# Tuning a minibinder against a YlbF family regulator

The target is a bacterial regulator of the YlbF family, or possibly one domain of it.

Target sequence: MKLLKLKTKDPEQASTLLQEAISNELKLIQTGIDQLQAEIRTFEQKYRQSSKEFFRKYQQGKAGDQSDFIDWAGLYQLLLDLRQESLQLKEIEICN

Its binding site is mostly helical, with nonpolar patches set among acidic side chains. We begin with a helical minibinder of 84 residues.

Starting binder: GAEELLRQVDAFQPHVDELLRRRLPLGNEFFTDQLDDLRRRVRADGATPAVEAKYRSLKDFFVRMARSQAERLPEALEIVRRVL

The predicted pose of the binder on its target:
């Protein structure tokens, strides 16, 4: 566990504000995750293939370049990025 | 031709980079990777119809995703105008 040092005149107030900011950001990220999952599910149903397997083929150049696949791959990458950001924010512990 | 397409890709790149700097939930690593791949393909094979079609699809997807963020970030609309 490593610490981040912050300077403030009021540690209790700063802690509360930061916890609220993190909580609000996590809610926005989760909304984005839910929306992406819904769009991605439509591609998975249309092509009867999991996004993980499709993305592996896409990255290897084996899936092709049609617009549906560009959309699918881009949405999946964004989903992965949001999930990672969510995990990173959840790991922050604010100590006084 | 190839030189013109590379110029267009280079002009598009800063708009992708700007959304990354603003920490938008667009996951722009995908766009950067695809633009790098396009540059490699243009340099190797020229501005083939397949490569030009991929570039147009990537631009269309970027515009659609940037517009979806307009409620949260008005600057996304300005970026879209510059791309179009």
């Amino acid at each position: 566990m490593k610490l981040l040092k912050l300077k403030t005149k009021d540690p209790e107030q700063a802690s509360t504000l930061l916890q609220e900011a993190i909580s609000n950001e996590l809610k926005l990220i989760q909304t984005g995750i839910d929306q992406l999952q819904a769009e991605i599910r439509t591609f998975e149903q249309k092509y009867r293939q999991s996004s993980k397997e499709f993305f592996r083929k896409y990255q290897q150049g084996k899936a092709g370049d049609q617009s549906d696949f560009i959309d699918w791959a881009g949405l999946y990458q964004l989903l992965l990025d949001l999930r990672q950001e969510s995990l990173q924010l959840k790991e922050i512990e604010i100590c006084n | 031709g190839a030189e013109e397409l590379l110029r267009q890709v280079d002009a598009f790149q800063p708009h992708v980079d700007e959304l990354l700097r603003r920490r938008l939930p667009l996951g722009n690593e995908f766009f950067t990777d695809q633009l790098d791949d396009l540059r490699r393909r243009v340099r190797a094979d020229g501005a083939t119809p397949a490569v030009e079609a991929k570039y147009r699809s990537l631009k269309d997807f970027f515009v659609r995703m940037a517009r979806s963020q307009a409620e949260r970030l008005p600057e996304a609309l300005e970026i879209v105008r510059r791309v179009l």

All structures and binding outcomes here are computed, and none comes from an experiment. Each round makes swaps in the binder and compares the result with the reference, the best design so far. Target residues are always marked as such.

## Round 1: Leu26 to Phe, Phe30 to Val, Gln34 to His

In helix 2, Leu26 grazes target Leu78, Phe30 rests against target Tyr58, Ile70, Ala73, Gly74 and Gln77, and Gln34 hydrogen-bonds to that tyrosine. The swaps are predicted to destabilize the complex, so the starting design remains the reference. No reliable binding arrangement emerges. Valine may be too small to replace the ring, though its effect is not isolated.

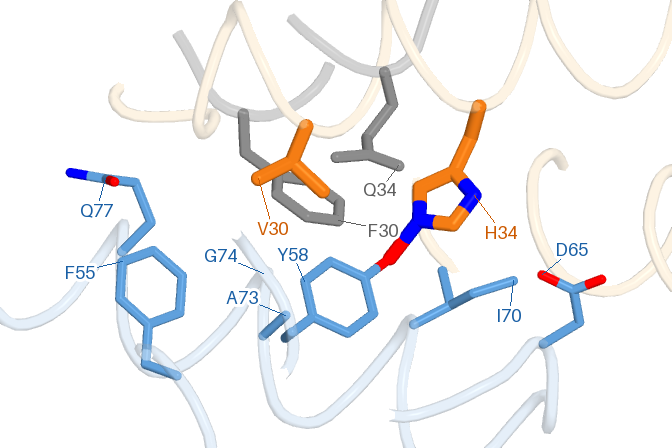
Phe30 to Val and Gln34 to His near target Tyr58 and Ile70, with old side chains gray, new ones orange and target residues blue. Throughout, dashed lines are the polar contacts of just the one model drawn; the discussion ignores those that don't recur across predictions.

## Round 2: Phe30 to Trp, Leu58 to Met, Arg64 to Ser

Phe30 covers the patch around target Gly74, while in helix 3 Leu58 meets target Ile70 and Arg64 forms a salt bridge with target Asp71. The modelled interface deteriorates, and the binder's placement becomes uncertain. An oversized ring or the missing charge could be responsible.

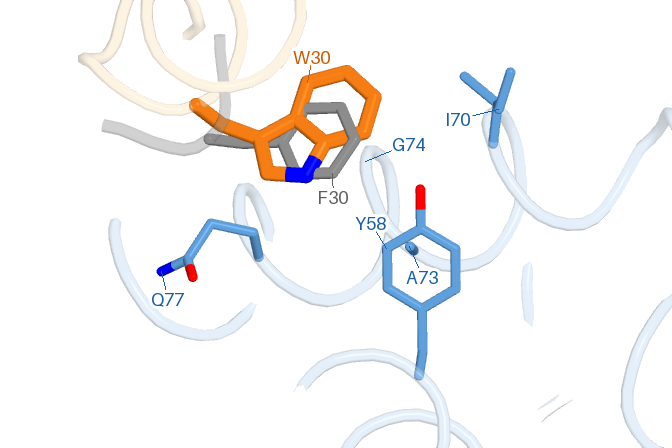
Phe30 to Trp beside target Tyr58, Ile70 and Gly74.

## Round 3: Leu24 to Tyr, Leu26 to Phe, Leu38 to Ile

Neither Leu24, in the loop before helix 2, nor Leu38, within that helix, steadily touches the target; Leu26 only brushes target Leu78. Together these swaps are predicted to stabilize the complex, and all three enter the reference.

Tyr24 now lies against target Leu78, Phe26 reaches target Gln88, and Arg23 gains a salt bridge to target Glu85. Ile38 has no steady partner. The rings plausibly extend the covered surface, but no single swap can take the credit.

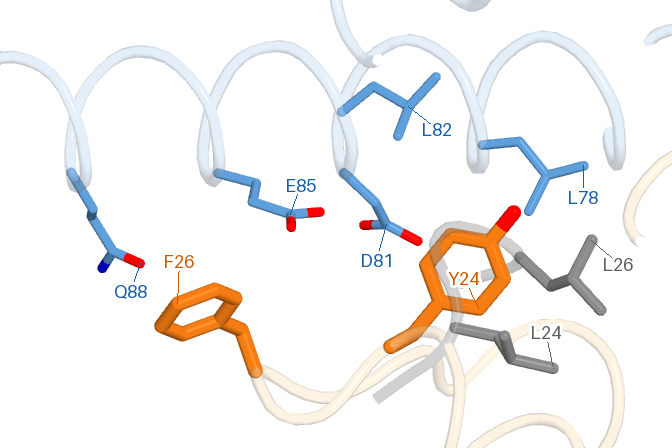
Leu24 to Tyr and Leu26 to Phe, overlaid near target Leu78, Glu85 and Gln88.

## Round 4: Arg64 to Leu

Arg64 in helix 3 pairs with target Asp71. With leucine there, the modelled interface deteriorates sharply, and no dependable fit is found. The likely cost is leaving the target's carboxylate without its positive partner.

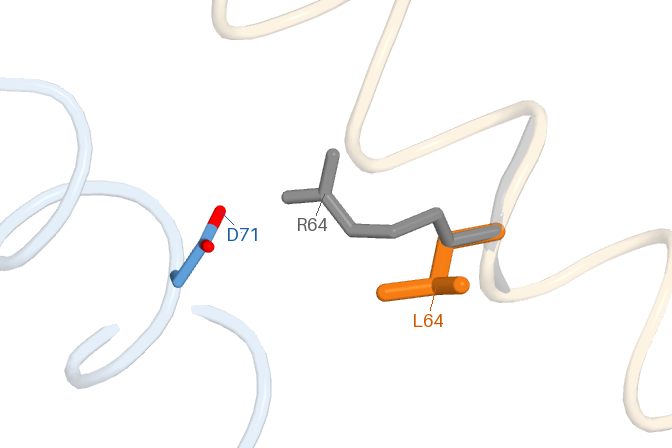
Arg64 to Leu, overlaid beside target Asp71.

## Round 5: Gln34 to Arg

From helix 2, Gln34 both leans on and hydrogen-bonds to target Tyr58. Arginine is predicted to destabilize the complex greatly, leaving its contacts unresolved. Although it can donate hydrogen bonds, its length and charge may suit this spot less than a neutral amide does.

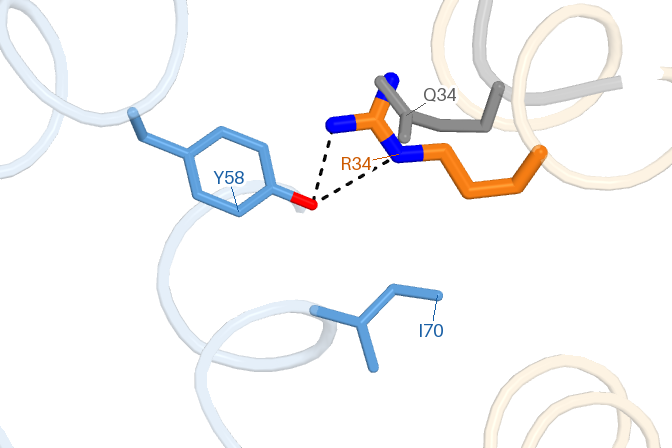
Gln34 to Arg near target Tyr58 and Ile70.

## Round 6: Arg23 to Phe, Phe30 to Lys, Arg72 to Asn

Arg23 in helix 1 pairs with target Glu85, and Phe30 sits beside target Tyr58. Arg72 in helix 3 bridges to target Glu25 and touches target Leu28. The modelled interface deteriorates badly, with no settled orientation. Removing two salt bridges while putting a charge on a largely nonpolar patch offers several possible causes.

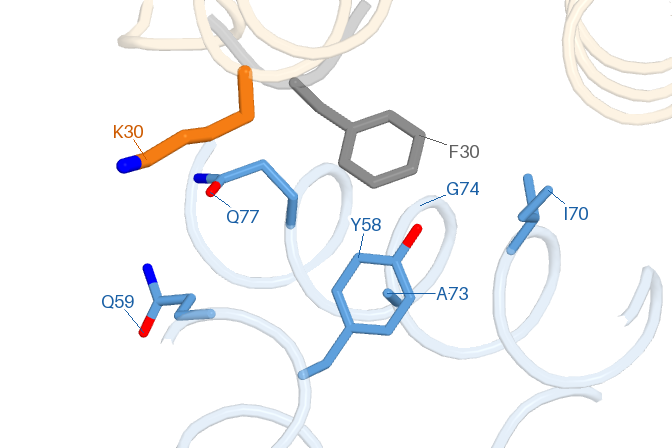
Phe30 to Lys, overlaid among target Tyr58, Ile70 and Gln77.

## Round 7: Phe26 to Tyr, Gly27 to Trp, Asn28 to Phe

At the start of helix 2, Phe26 contacts target Gln88, Gly27 skims target Asp81, and Asn28 hydrogen-bonds to the same aspartate. This combination is predicted to destabilize the complex severely. The binder cannot be placed reliably, so crowding by the rings and loss of the hydrogen bond are only candidate explanations.

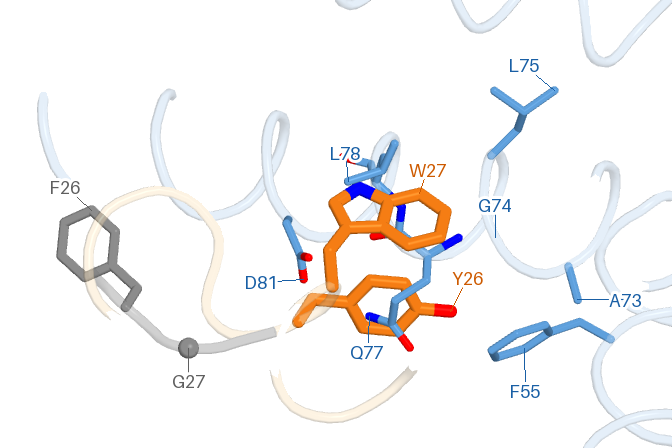
Gly27 to Trp and Phe26 to Tyr, overlaid near target Gln77, Leu78 and Asp81.

## Round 8: Phe30 to Lys, Met65 to Arg, Arg72 to Asn

Phe30 lies over target Ala73 and Gly74; in helix 3, Met65 touches target Leu78 and Arg72 engages target Glu25 and Leu28. The modelled interface deteriorates steeply and has no clear geometry. Even on an acidic target, positive charges probably make poor substitutes for nonpolar packing.

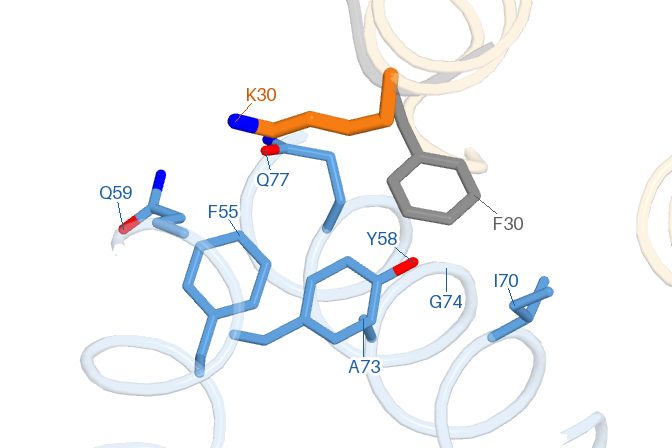
Phe30 to Lys, overlaid near target Phe55, Tyr58 and Gly74.

## Round 9: Phe30 to Met

Here only Phe30 changes, on its patch between target Tyr58 and Gln77. Methionine is predicted to destabilize the complex strongly, and no trustworthy contacts can be assigned. Being nonpolar is apparently not enough: a flexible chain may fail to match the flat, rigid ring.

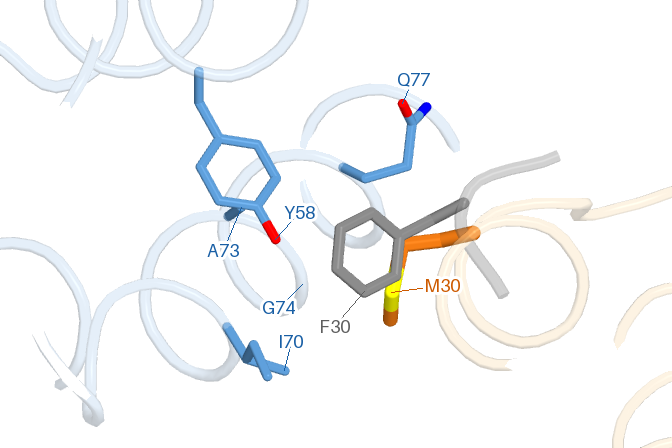
Phe30 to Met beside target Tyr58, Ala73 and Gln77.

## Round 10: Asn28 to Lys

Asn28, early in helix 2, hydrogen-bonds to target Asp81. After the swap, the modelled interface deteriorates and the docking is uncertain. Lysine complements the aspartate's charge, but may be too long to reproduce the amide's geometry.

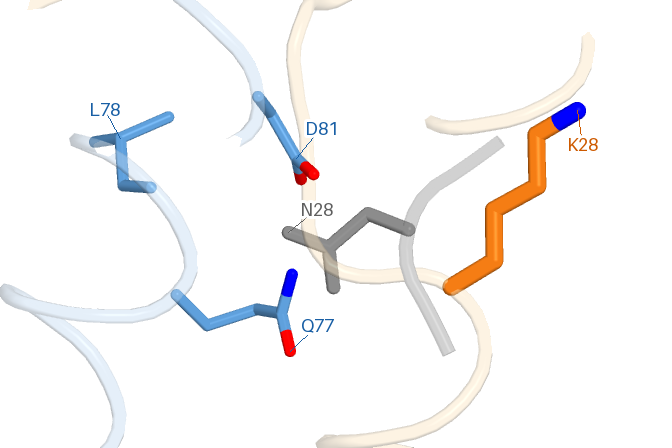
Asn28 to Lys near target Gln77, Leu78 and Asp81.

## Round 11: Arg64 to Met

This swap gives Arg64, the partner of target Asp71, a long but neutral replacement. It is predicted to destabilize the complex greatly, with no convincing bound arrangement. Since leucine fares similarly, the salt bridge probably matters more than bulk.

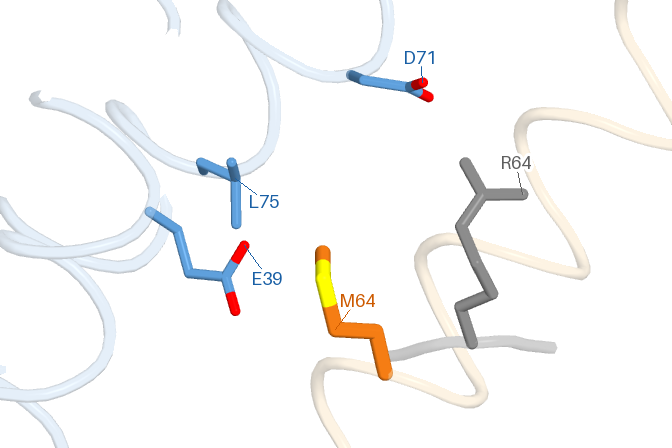
Arg64 to Met near target Glu39, Asp71 and Leu75.

## Round 12: Arg23 to Tyr, Arg41 to Val, Phe61 to Tyr

Arg23 pairs with target Glu85, and Arg41 in helix 2 with target Asp65. Phe61 in helix 3 presses against target Asp71, Gly74 and Leu75. The modelled interface deteriorates severely, and the binder's position is unresolved. Lost charge pairs and a buried hydroxyl could each contribute.

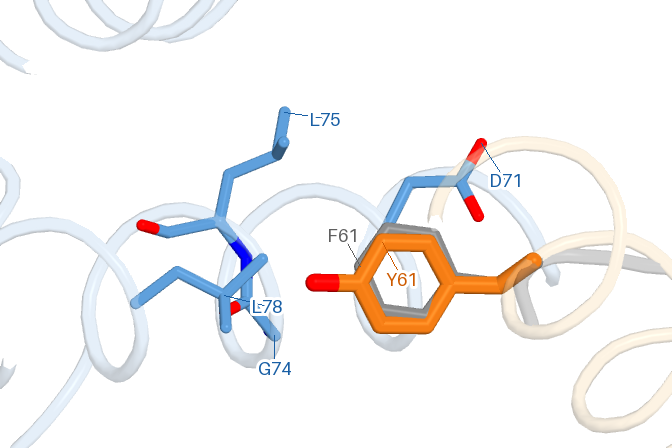
Phe61 to Tyr, overlaid beside target Asp71, Gly74 and Leu75.

## Round 13: Lys54 to Asn

Lys54 in helix 3 lies along Asp65, in a target loop, and forms a salt bridge with it. Asparagine is predicted to destabilize the complex by a wide margin. No firm placement results, but the shorter, neutral side chain presumably supplies neither the reach nor the attraction.

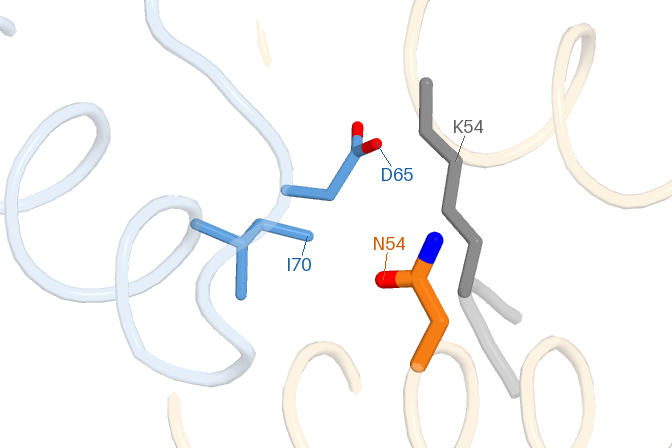
Lys54 to Asn near target Asp65 and Ile70.

## Round 14: Phe30 to Trp, Phe61 to Met, Arg64 to Glu

Phe30 and Phe61 both contact target Gly74, and Arg64 pairs with target Asp71. Here the modelled interface deteriorates drastically, leaving no credible fit. Glutamate may repel the aspartate while the other swaps disturb the aromatic packing.

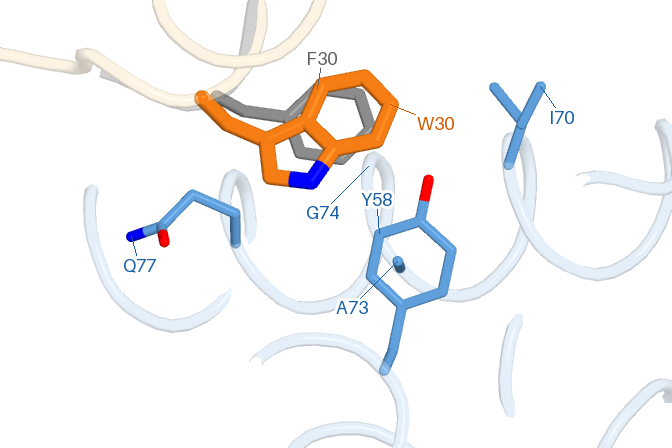
Phe30 to Trp, overlaid among target Tyr58, Ile70 and Gly74.

## Round 15: Gly27 to Leu

Gly27 in helix 2 has no side chain and makes only glancing contact with target Asp81. Leucine is predicted to stabilize the complex greatly and joins the reference.

Leu27 nestles against target Gly74 and Leu78, and its backbone hydrogen-bonds to target Asp81. Arg23 adds a salt bridge to target Glu25, Tyr24 reaches target Leu82, and the Phe26 backbone hydrogen-bonds to target Gln77, although Met65 loses touch with target Leu78. Leucine probably fills a gap and helps seat this end of the helix. Tryptophan in round 7 may have been too large, or undermined by the accompanying swaps.

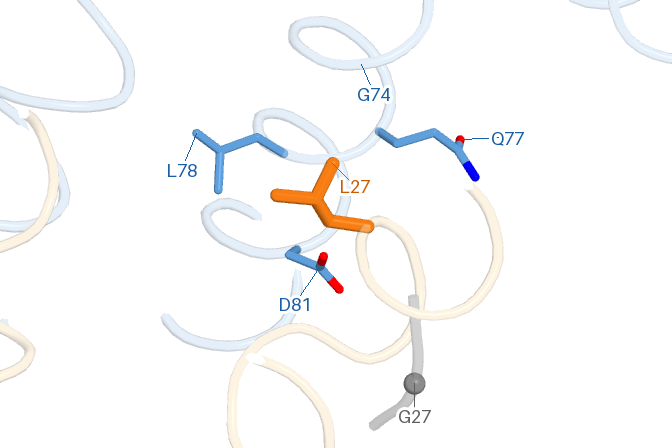
Gly27 to Leu, overlaid near target Gly74, Leu78 and Asp81.

## Round 16: Ser57 to Asn

Ser57 in helix 3 touches target Ser67. Predicted stability is essentially unchanged, so the reference keeps serine. Asn57 meets the same partner, suggesting that either small polar residue serves.

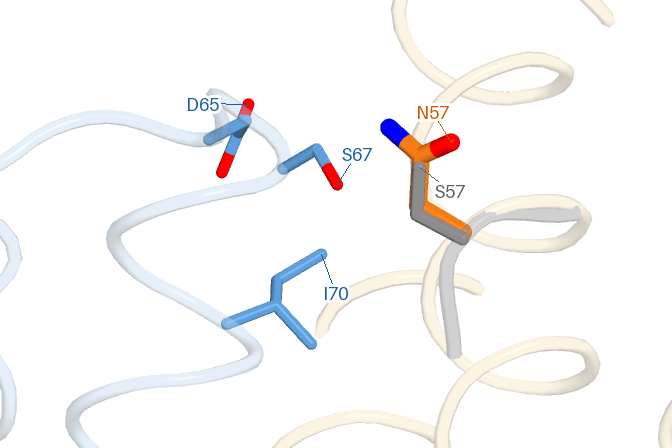
Ser57 to Asn near target Asp65, Ser67 and Ile70.

## Round 17: Tyr24 to Arg, Phe26 to Val, Leu58 to Gln

The loop's Tyr24 covers target Leu78, Asp81 and Leu82. Phe26 lies against target Gln77, Leu80 and Asp81, with backbone hydrogen bonds to the glutamine and aspartate, while Leu58 just reaches target Ile70. The modelled interface deteriorates sharply.

Arg24 forms salt bridges with target Asp81 and Glu85, but Val26 and Gln58 make only faint contact. Leu27 loses target Gly74 and its hydrogen bond to target Asp81. Phe30 trades target Ile70 for target Phe55, as Lys54 and Ser57 pick up that isoleucine. The new charge pairs apparently cannot repay the lost packing and backbone bonds.

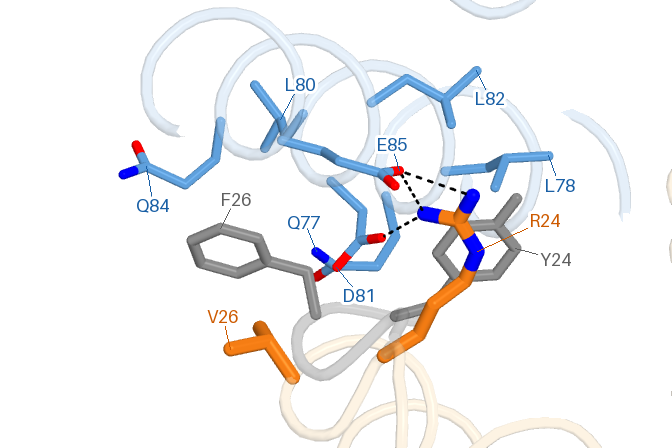
Tyr24 to Arg and Phe26 to Val near target Gln77, Asp81 and Glu85.

## What this target wants

The best design is the reference from round 15, carrying Leu24 to Tyr, Leu26 to Phe, Gly27 to Leu and Leu38 to Ile. Its complex is confidently modelled and predicted to be far more stable than the starting one.

Final binder: GAEELLRQVDAFQPHVDELLRRRYPFLNEFFTDQLDDIRRRVRADGATPAVEAKYRSLKDFFVRMARSQAERLPEALEIVRRVL

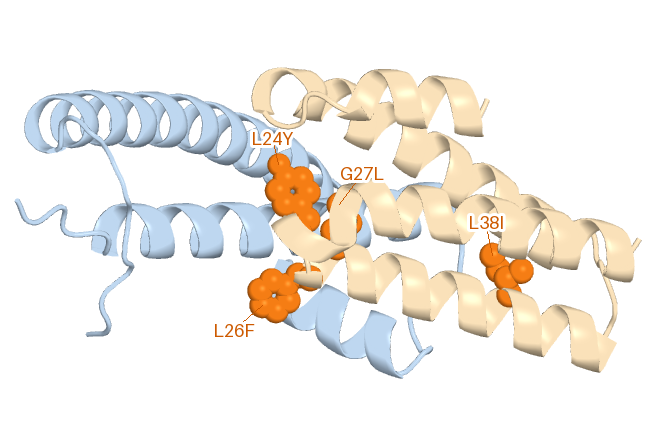
The whole final complex, with the target pale blue, the binder pale orange and side chains that differ from the start as orange spheres.

The predictions favor a nonpolar center around target Gly74, built from binder Phe30, Leu27 and Phe61. Single swaps support phenylalanine at 30 and leucine at 27. The case for Phe61, and for aromatic Tyr24 and Phe26 farther along the target helix, rests on contacts and combined swaps.

Around this center, they favor positive side chains at binder positions 54 and 64, facing target Asp65 and Asp71, and neutral amides at binder positions 28 and 34. Arg23, Arg41 and Arg72 supply further salt bridges, though none is tested alone. Position 57 accepts serine or asparagine.

The predictions argue against replacing the Phe30 ring, neutralizing established salt bridges, crowding the start of helix 2 with large rings, or trading close packing and hydrogen bonds for extra positive charge.